A charged, ridged surface with greasy hollows between its charges is a hard thing to grip. The target here, a flagellar protein from Oceanobacillus (possibly only one domain of it), poses that problem. One helix lines up the arginines R69, R72 and R76. Beside it, a loop offers P19, F20, M21 and L22, and further greasy side chains come from L27, W34 and F65. A binder has to answer the positive charge, fill the hollows and satisfy the loop's exposed backbone, all at once.

Target sequence: MREIVRNCRLCQESMDNSPFMLCQTCLKESEQVWNFIKKNPFVSIKDISVATEVSFEKVERMINFGKERQQRVVNRE

The binder is a nanobody, a single antibody domain that grips mainly with three loops, CDR1, CDR2 and CDR3. Its residues are numbered straight along the chain.

Starting binder sequence: QVQLQESGGGLVQPGGSLRLSCAASGRIFDILSMSWFRQAPGKEREFVAVAEEDGGSTFYADSVQGRFTVSRDDAKNTVYLQMNSLKPEDTAVYYCAIEVVLPGGPVKNYWGQGTQVTVSA

Co-folded model of the target and the binder:
Amino acid sequence: MREIVRNCRLCQESMDNSPFMLCQTCLKESEQVWNFIKKNPFVSIKDISVATEVSFEKVERMINFGKERQQRVVNRE
Amino acid sequence: QVQLQESGGGLVQPGGSLRLSCAASGRIFDILSMSWFRQAPGKEREFVAVAEEDGGSTFYADSVQGRFTVSRDDAKNTVYLQMNSLKPEDTAVYYCAIEVVLPGGPVKNYWGQGTQVTVSA
Repeated sequence: MREIVRNCRLCQESMDNSPFMLCQTCLKESEQVWNFIKKNPFVSIKDISVATEVSFEKVERMINFGKERQQRVVNRE
Repeated sequence: QVQLQESGGGLVQPGGSLRLSCAASGRIFDILSMSWFRQAPGKEREFVAVAEEDGGSTFYADSVQGRFTVSRDDAKNTVYLQMNSLKPEDTAVYYCAIEVVLPGGPVKNYWGQGTQVTVSA
């Protein structure tokens, strides 16, 4: 049986037999982080990390992932 | 708010074909993956097929390789599953799943409510 083995783009943990880019934990944390940003524009990564209790490194990866996706959309236009 | 609308399920004889569709609607910034899962009575839900992001690879469970084809039409935010040479063991509720980036940045997975496929003589 051919397995799909992917690493979560945010936490780097292995996700066996998953077609998704993000694991369930990172999806939940992503929702928390982006909801905080929506309510608190112009916050620093440190402010986000403290408020959501998501590590600084993971918040930084979330922001960078978002920038990557935004650039891909721009390049297709 | 993203909504999924599945169609194409039904009753078919062994050796027959069906084509499932799943259309996503709502505010979507970017689509990462579109996939199909299935769940037979008394069994755990299992992966069937995935169409990875824009122009990316397709992957299939061994049990359907060569018989099923997944495709996506990003202009319509729709994923399809062409199921050929159907067998009784393909009988299940089929679920589509979509991994998307929403406006504002969050990533979420959405699941369809499922469509029944029954393969019976």

Every structure described here, and every verdict on binding, is computed rather than measured. In the starting model, binder acids E52, E53 and D54 in CDR2 pair with target arginines, CDR1 leans on the arginine helix, and CDR3 reaches for the greasy hollow. Each round tries a swap on the working design, which changes only when a swap is predicted to improve it.

Start in CDR3, where the binder's P106 rests against the target's W34. P106L replaces a rigid ring with a flexible greasy chain. Is the P106L variant a predicted improvement over the working design? Probably not; it is modelled as a likely step backward, though with some doubt, and the working design stays. L106 keeps W34 and adds target residues S30 and E31, so the contacts don't explain the result.

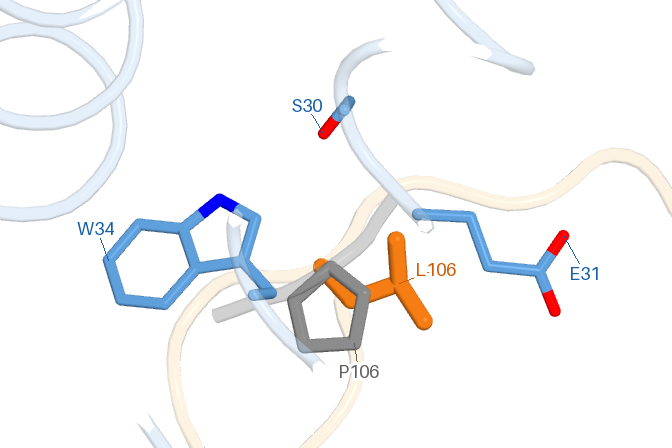
Close-up of P106L, old side chain gray and new one orange, with target residues S30, E31 and W34 in blue. These views use one predicted model apiece and draw its polar contacts as dashes; the description keeps to bonds found in a majority of the models.

Next door, V107 sits among the target's L22, L27 and F65, while K108 forms a salt bridge with E31. The round joins two swaps, V107M + K108R: one greasy side chain for another, one positive charge for another. Is the pair predicted to bind more strongly? No, it appears to bind more weakly, and it is dropped. The model cannot place either new side chain reliably, so neither the cause nor the culprit can be read from it.

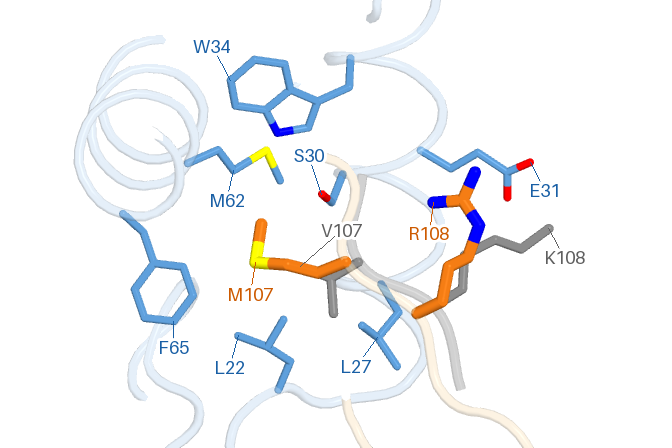
Close-up of V107M + K108R, with target residues L22, L27, S30, E31, W34, M62 and F65.

Now take two residues that do little at the interface. I28, in CDR1, has no steady contact with the target, and V101, in CDR3, only grazes R69. The round is I28T + V101I. Would ordering it be a regret, binding-wise? Probably; predicted binding gets worse, and the working design stands. Neither new side chain settles into a dependable position, and the old contacts were too slight to account for the loss.

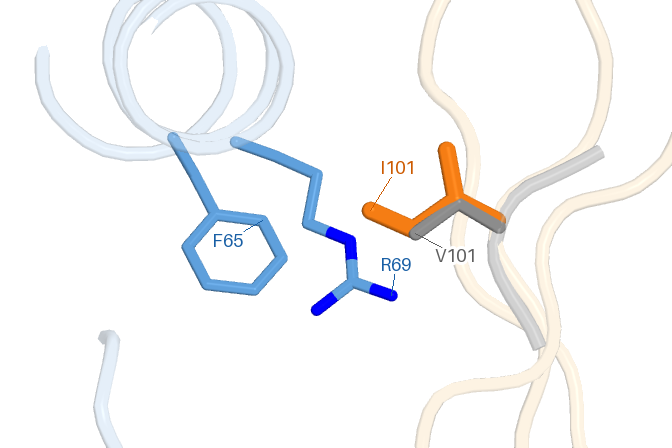
Close-up of V101I, with target residues F65 and R69.

I31, also in CDR1, touches R69 only lightly. I31F offers a larger, aromatic side chain. Does it represent an improvement in modelled binding? No, a regression, so I31 is kept. The position of F31 is uncertain, and the contacts offer no explanation. Extra greasy bulk is evidently not enough by itself here.

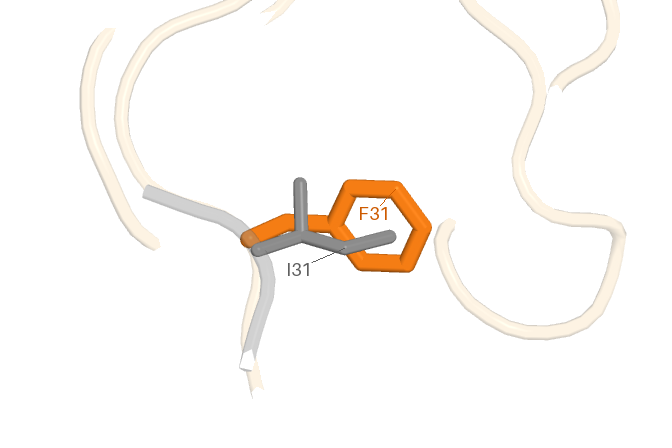
Close-up of I31F, with no target residue near enough to be drawn.

One residue earlier, D30 makes salt bridges with R69 and R76 and touches V73. S35, at the far end of CDR1, rests against P19. The round is D30W + S35A, which gives up a negative charge facing arginines. Would exchanging the working design for this variant improve the predicted hit? Yes, an improvement, and both swaps are carried forward. W30 now lies against R69, R72, V73 and R76, while A35 keeps P19. Nearby, F29 gains R69 and S33 gains a hydrogen bond to the backbone of P19, though F37 loses F20. A likely reason is that a broad aromatic side chain can cover the arginines' long carbon chains as well as their charge, but the two swaps came together and can't be credited separately.

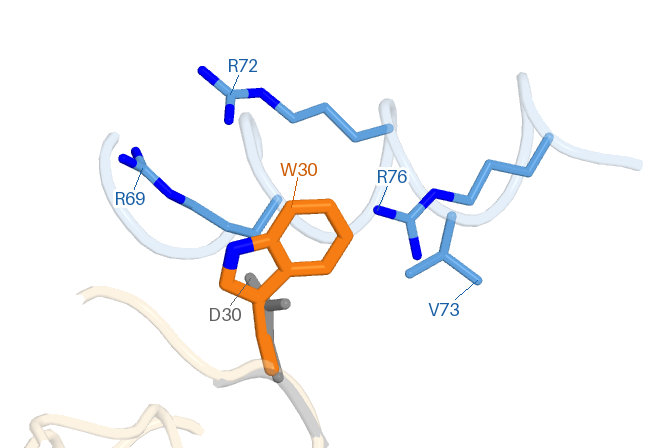
Close-up of D30W, with target residues R69, R72, V73 and R76.

L32, in CDR1, fits against M21 and F65. In CDR3, the backbone of G105 hydrogen-bonds to W34. The round is L32M + G105S. Is it a predicted improvement over the working design? No, it's a large step backward, and neither swap is kept. Both new residues are poorly placed in the model. The old contacts may well be disturbed, but the round cannot say which swap does the harm.

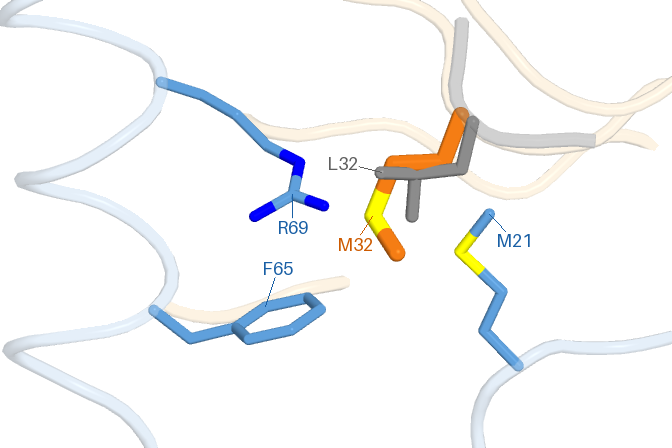
Close-up of L32M, with target residues M21, F65 and R69.

Can acids in CDR1 exploit the arginines? F29 touches R69, Q70 and V73, and L32 touches M21 and F65. The round, F29D + L32D, turns both into short negative side chains. Is it predicted to bind the target more strongly? No, it appears to bind far more weakly, and the working design is unchanged. Neither aspartate has a reliable position. The likely cost is the loss of two greasy side chains from a partly greasy surface, a cost the added charge doesn't repay.

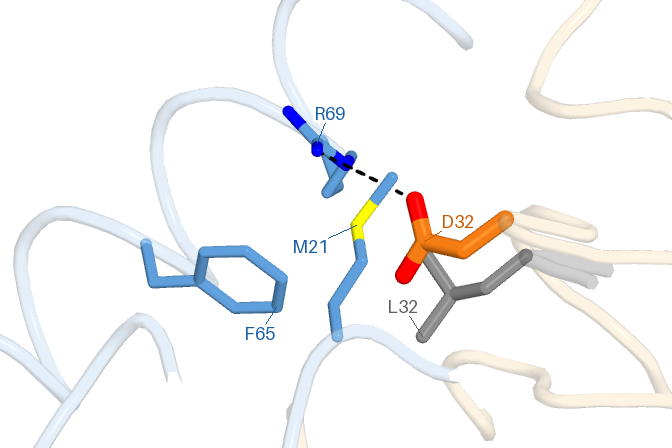
Close-up of L32D, with target residues M21, F65 and R69.

Back in CDR3, N109 rests against F20. N109H brings a larger ring that can also hydrogen-bond. Is it something to regret ordering, binding-wise? No, it is predicted to improve binding, and H109 joins the working design. It keeps F20, reaches L27 and forms a hydrogen bond with Q24. A side chain that is both flat and polar probably suits a spot where greasy and polar target residues meet.

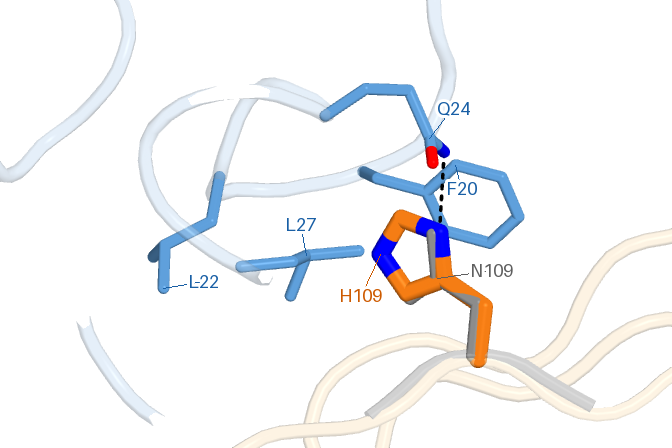
Close-up of N109H, with target residues F20, L22, Q24 and L27.

G105 returns, this time alone. Its backbone hydrogen bond to W34 is still in place, and G105W puts the largest side chain where there was none. Does this represent an improvement in modelled binding? No, a regression, so the glycine stays. W105 does touch W34, G66 and Q70, but the backbone hydrogen bond disappears and P106 lets go of W34. The new bulk likely costs more than its contacts return.

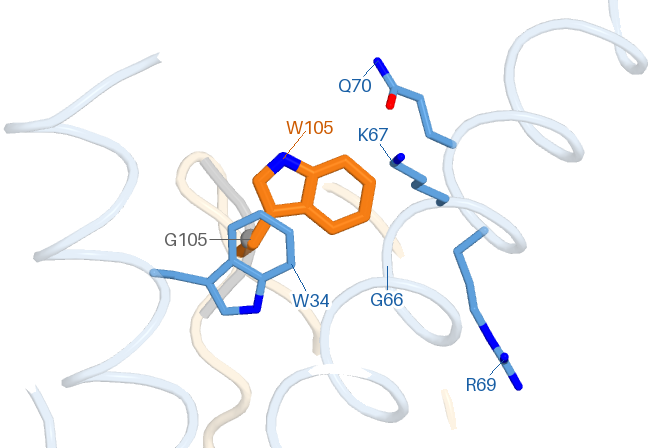
Close-up of G105W, with target residues W34, G66, K67, R69 and Q70.

E99, in CDR3, does two jobs: it lies against F20 and M21, and its side chain hydrogen-bonds to the backbone of M21 and L22. E99L keeps the approximate size but drops the charge. Would it improve the predicted hit? No, it's a severe setback, and E99 remains. L99 touches F20 and L27 but can't make those hydrogen bonds. E52 picks up M21, yet S33 loses its bond to P19, A35 loses P19 and G105 loses its bond to W34. The loop's backbone is probably left without a polar partner.

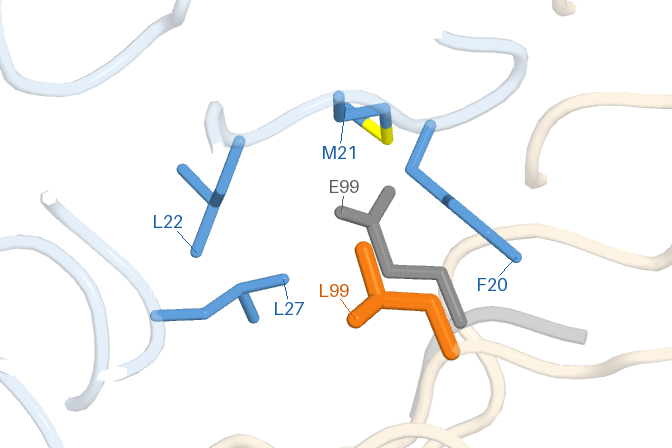
Close-up of E99L, with target residues F20, M21, L22 and L27.

S33, in CDR1, hydrogen-bonds to the backbone of P19. S33N keeps a polar side chain but lengthens it. Is it a predicted improvement over the working design? Yes, an improvement, and N33 is carried forward. It holds the bond to P19 and also reaches M21, which E53 now touches too. The extra length likely adds contact without giving up the polar one.

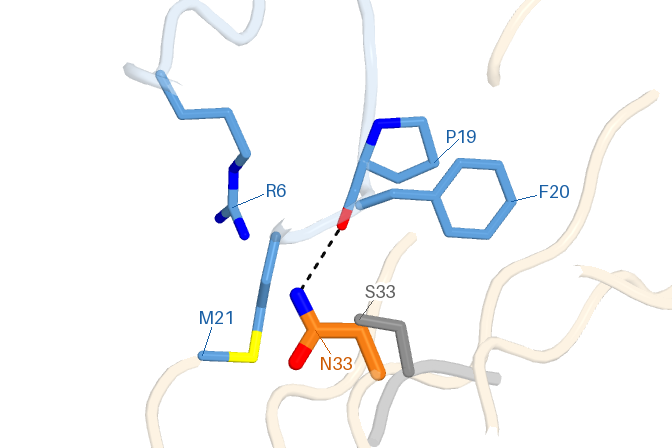
Close-up of S33N, with target residues R6, P19, F20 and M21.

Positions 107 and 108 come round again. V107 touches L22 and L27, with a backbone hydrogen bond to S30, and K108 still pairs with E31. The round is V107F + K108N, a bigger aromatic side chain beside one that gives up its charge. Is the pair predicted to bind more strongly? Yes, it appears to, and both swaps enter the working design. F107 reaches L10, L22, S30, W34, M62 and F65 and keeps its backbone bond, whereas N108 merely brushes L27. F37 regains F20, E99 adds L22, and the backbone bond to W34 passes from G105 to G104. Filling the greasy hollow probably outweighs the lost salt bridge, though this round doesn't separate the two swaps.

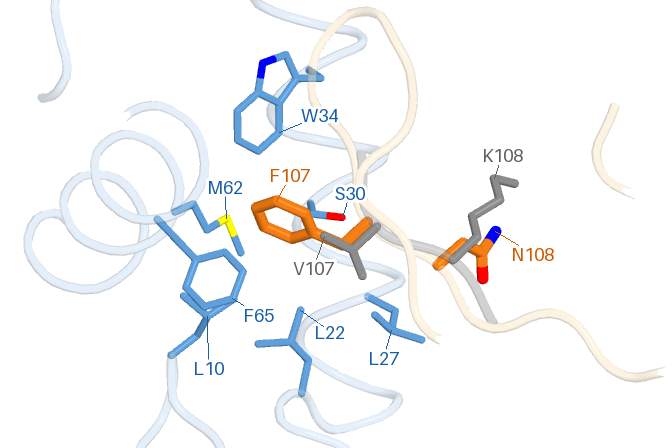
Close-up of V107F + K108N, with target residues L10, L22, L27, S30, W34, M62 and F65.

F107I changes the aromatic side chain alone, with N108 left in place. F107 has the wide set of contacts just described; isoleucine is greasy too, but smaller. Is this one to regret ordering, binding-wise? Probably; predicted binding gets worse, and F107 stays. I107 touches only L22, L27 and F65, and F37 and E99 lose their recent gains. With nothing else changed, the likely lesson is that this hollow rewards size as well as greasiness.

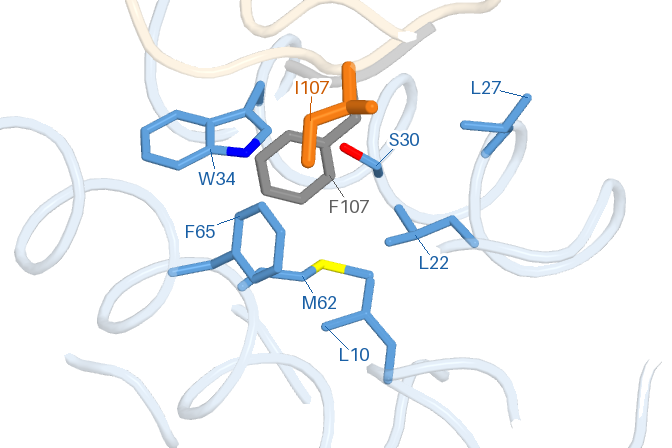
Close-up of F107I, with target residues L10, L22, L27, S30, W34, M62 and F65.

L32 now touches M21, F65 and R69. E99 touches F20, M21 and L22 and still bonds to the backbone of M21 and L22. The round is L32M + E99V. Does it represent an improvement in modelled binding? No, a large regression, and nothing is carried forward. Neither new side chain is placed dependably. Valine can't replace the glutamate's side-chain hydrogen bonds, which likely contributes, but the share owed to L32M stays unknown.

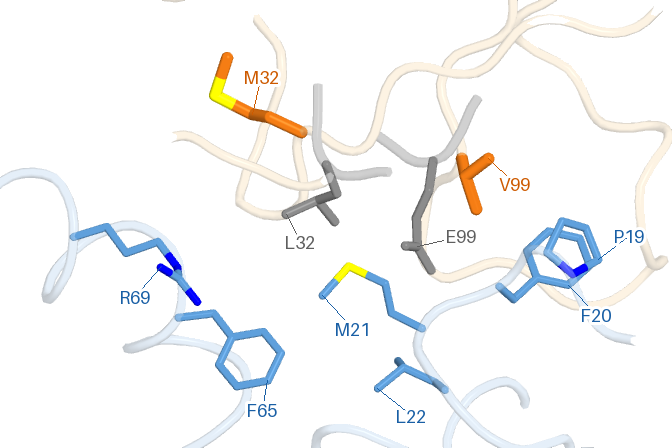
Close-up of L32M + E99V, with target residues P19, F20, M21, L22, F65 and R69.

What if two neighbors are trimmed back? L32 has the contacts just listed, and N33 touches M21 while bonding to the backbone of P19. The round is L32A + N33A. Would it improve the predicted hit? No, it's a severe setback, and the working design holds. Both alanines are uncertainly placed. Alanine is too short to fill leucine's place and has no polar group to replace asparagine's, so both losses may matter; the round doesn't divide the blame.

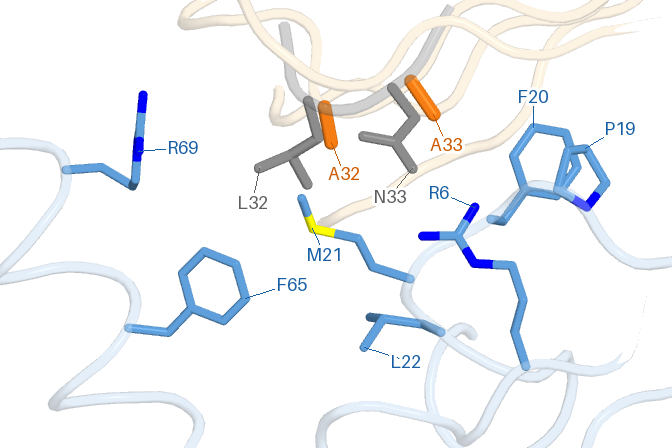
Close-up of L32A + N33A, with target residues R6, P19, F20, M21, L22, F65 and R69.

A35 makes one small contact, with P19. A35W swaps nearly the smallest side chain for the largest. Is it a predicted improvement over the working design? No, it's a large step backward, so A35 stays. The model finds no settled place for W35, which suggests that there is too little room for it.

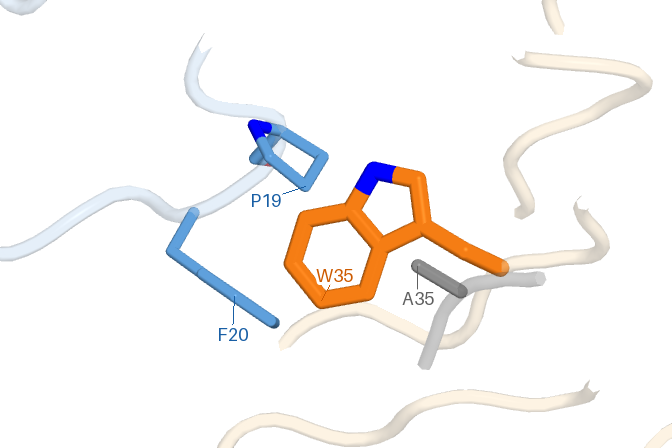
Close-up of A35W, with target residues P19 and F20.

L32S changes position 32 by itself, where leucine touches M21, F65 and R69. Serine is small and polar. Is it predicted to bind more strongly? No, it appears to bind more weakly, and L32 is kept. S32 makes only slight contact with M21 and none with F65 or R69. The loss of greasy bulk is the likely reason.

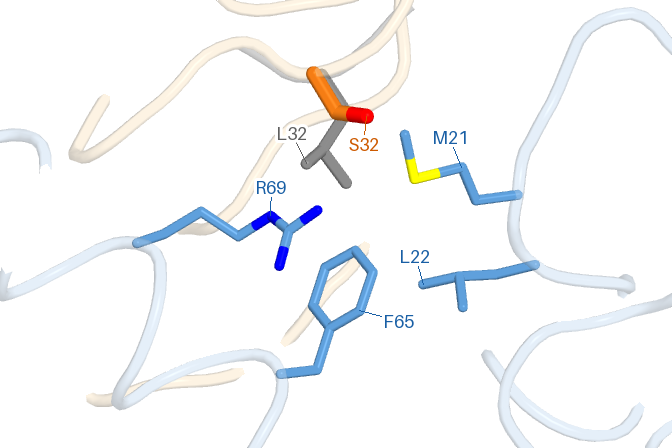
Close-up of L32S, with target residues M21, L22, F65 and R69.

F29 touches R69, Q70 and V73. In CDR2, E53 touches M21 and makes salt bridges with R69 and R72. The round, F29E + E53S, adds a negative charge at one position and removes one at the other. Is this one to regret ordering, binding-wise? Very probably; predicted binding gets much worse, and both old residues stay. E29 just reaches Q70, and S53 just reaches M21. W30 loses R76, D54 loses its salt bridge with R76, and E99 loses L22. The new charge doesn't appear to stand in for the old salt bridges, but the two swaps can't be judged apart.

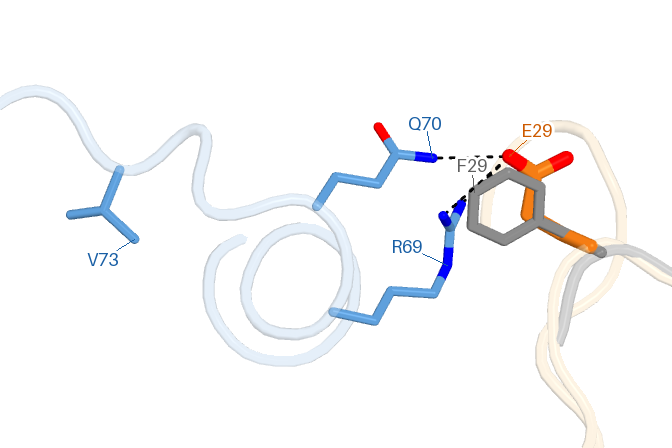
Close-up of F29E, with target residues R69, Q70 and V73.

N33 bonds to the backbone of P19 and touches M21. N33Q lengthens that side chain while keeping the same polar group. Would it improve the predicted hit? No, it's a lateral change, with binding modelled as about the same, so N33 stays. Q33 keeps both contacts and adds F20. That gain doesn't show in the prediction, perhaps because the key polar contact is already made.

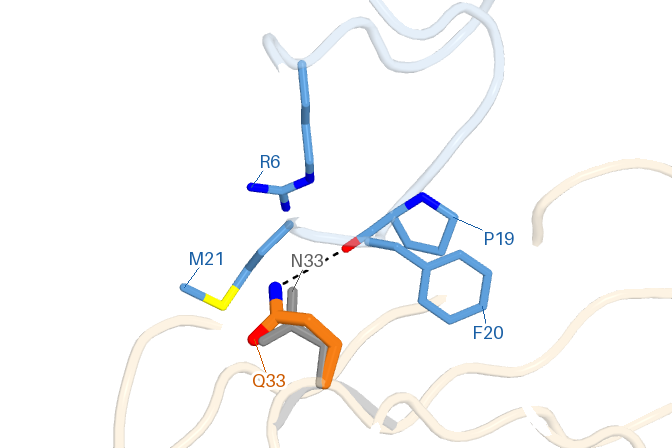
Close-up of N33Q, with target residues R6, P19, F20 and M21.

The working design that remains is the overall best, and it is predicted to bind far better than the starting one. It carries D30W + S33N + S35A + V107F + K108N + N109H.

Final binder sequence: QVQLQESGGGLVQPGGSLRLSCAASGRIFWILNMAWFRQAPGKEREFVAVAEEDGGSTFYADSVQGRFTVSRDDAKNTVYLQMNSLKPEDTAVYYCAIEVVLPGGPFNHYWGQGTQVTVSA

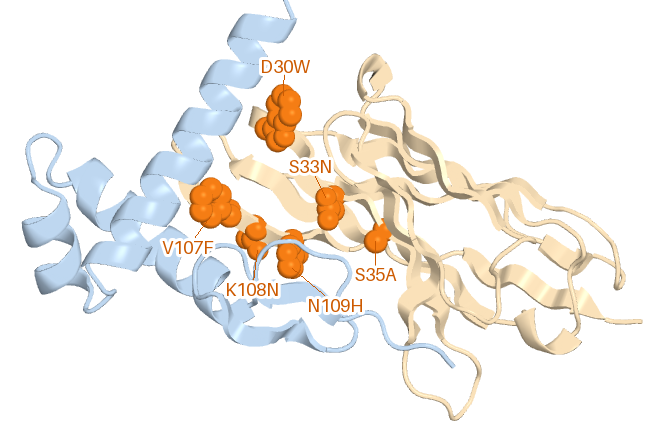
The whole final complex, target pale blue and binder pale orange, with the side chains that differ from the start as orange spheres.

What does this target want from a binder? The predictions favor a mixed grip. Against the arginine helix, they favor aromatic cover from W30, though its gain arrived with S35A, together with the acids E52, E53 and D54, which pair with R6, R69, R72 and R76. F29 belongs to the same patch; both rounds that put an acid there fared far worse, but each also changed another residue.

Against the loop, the predictions favor side chains that can hydrogen-bond to its backbone. E99 does so at M21 and L22, and losing it alone is costly. N33 does so at P19, where glutamine serves about equally well. A35 should stay small. L32 should stay greasy and well sized: serine alone weakens predicted binding, while methionine, aspartate and alanine failed only in company.

In the hollow, the predictions favor a large aromatic at 107, where phenylalanine beats isoleucine directly, and a flat, polar histidine at 109. The salt bridge from K108 to E31 appears dispensable when F107 is present. G105 is best left without a side chain, since tryptophan there is predicted to do harm. The things to avoid, then, are bulk where space is tight, greasy side chains in place of E99, and the assumption that more contacts, or more negative charge near arginines, must improve the predicted binding.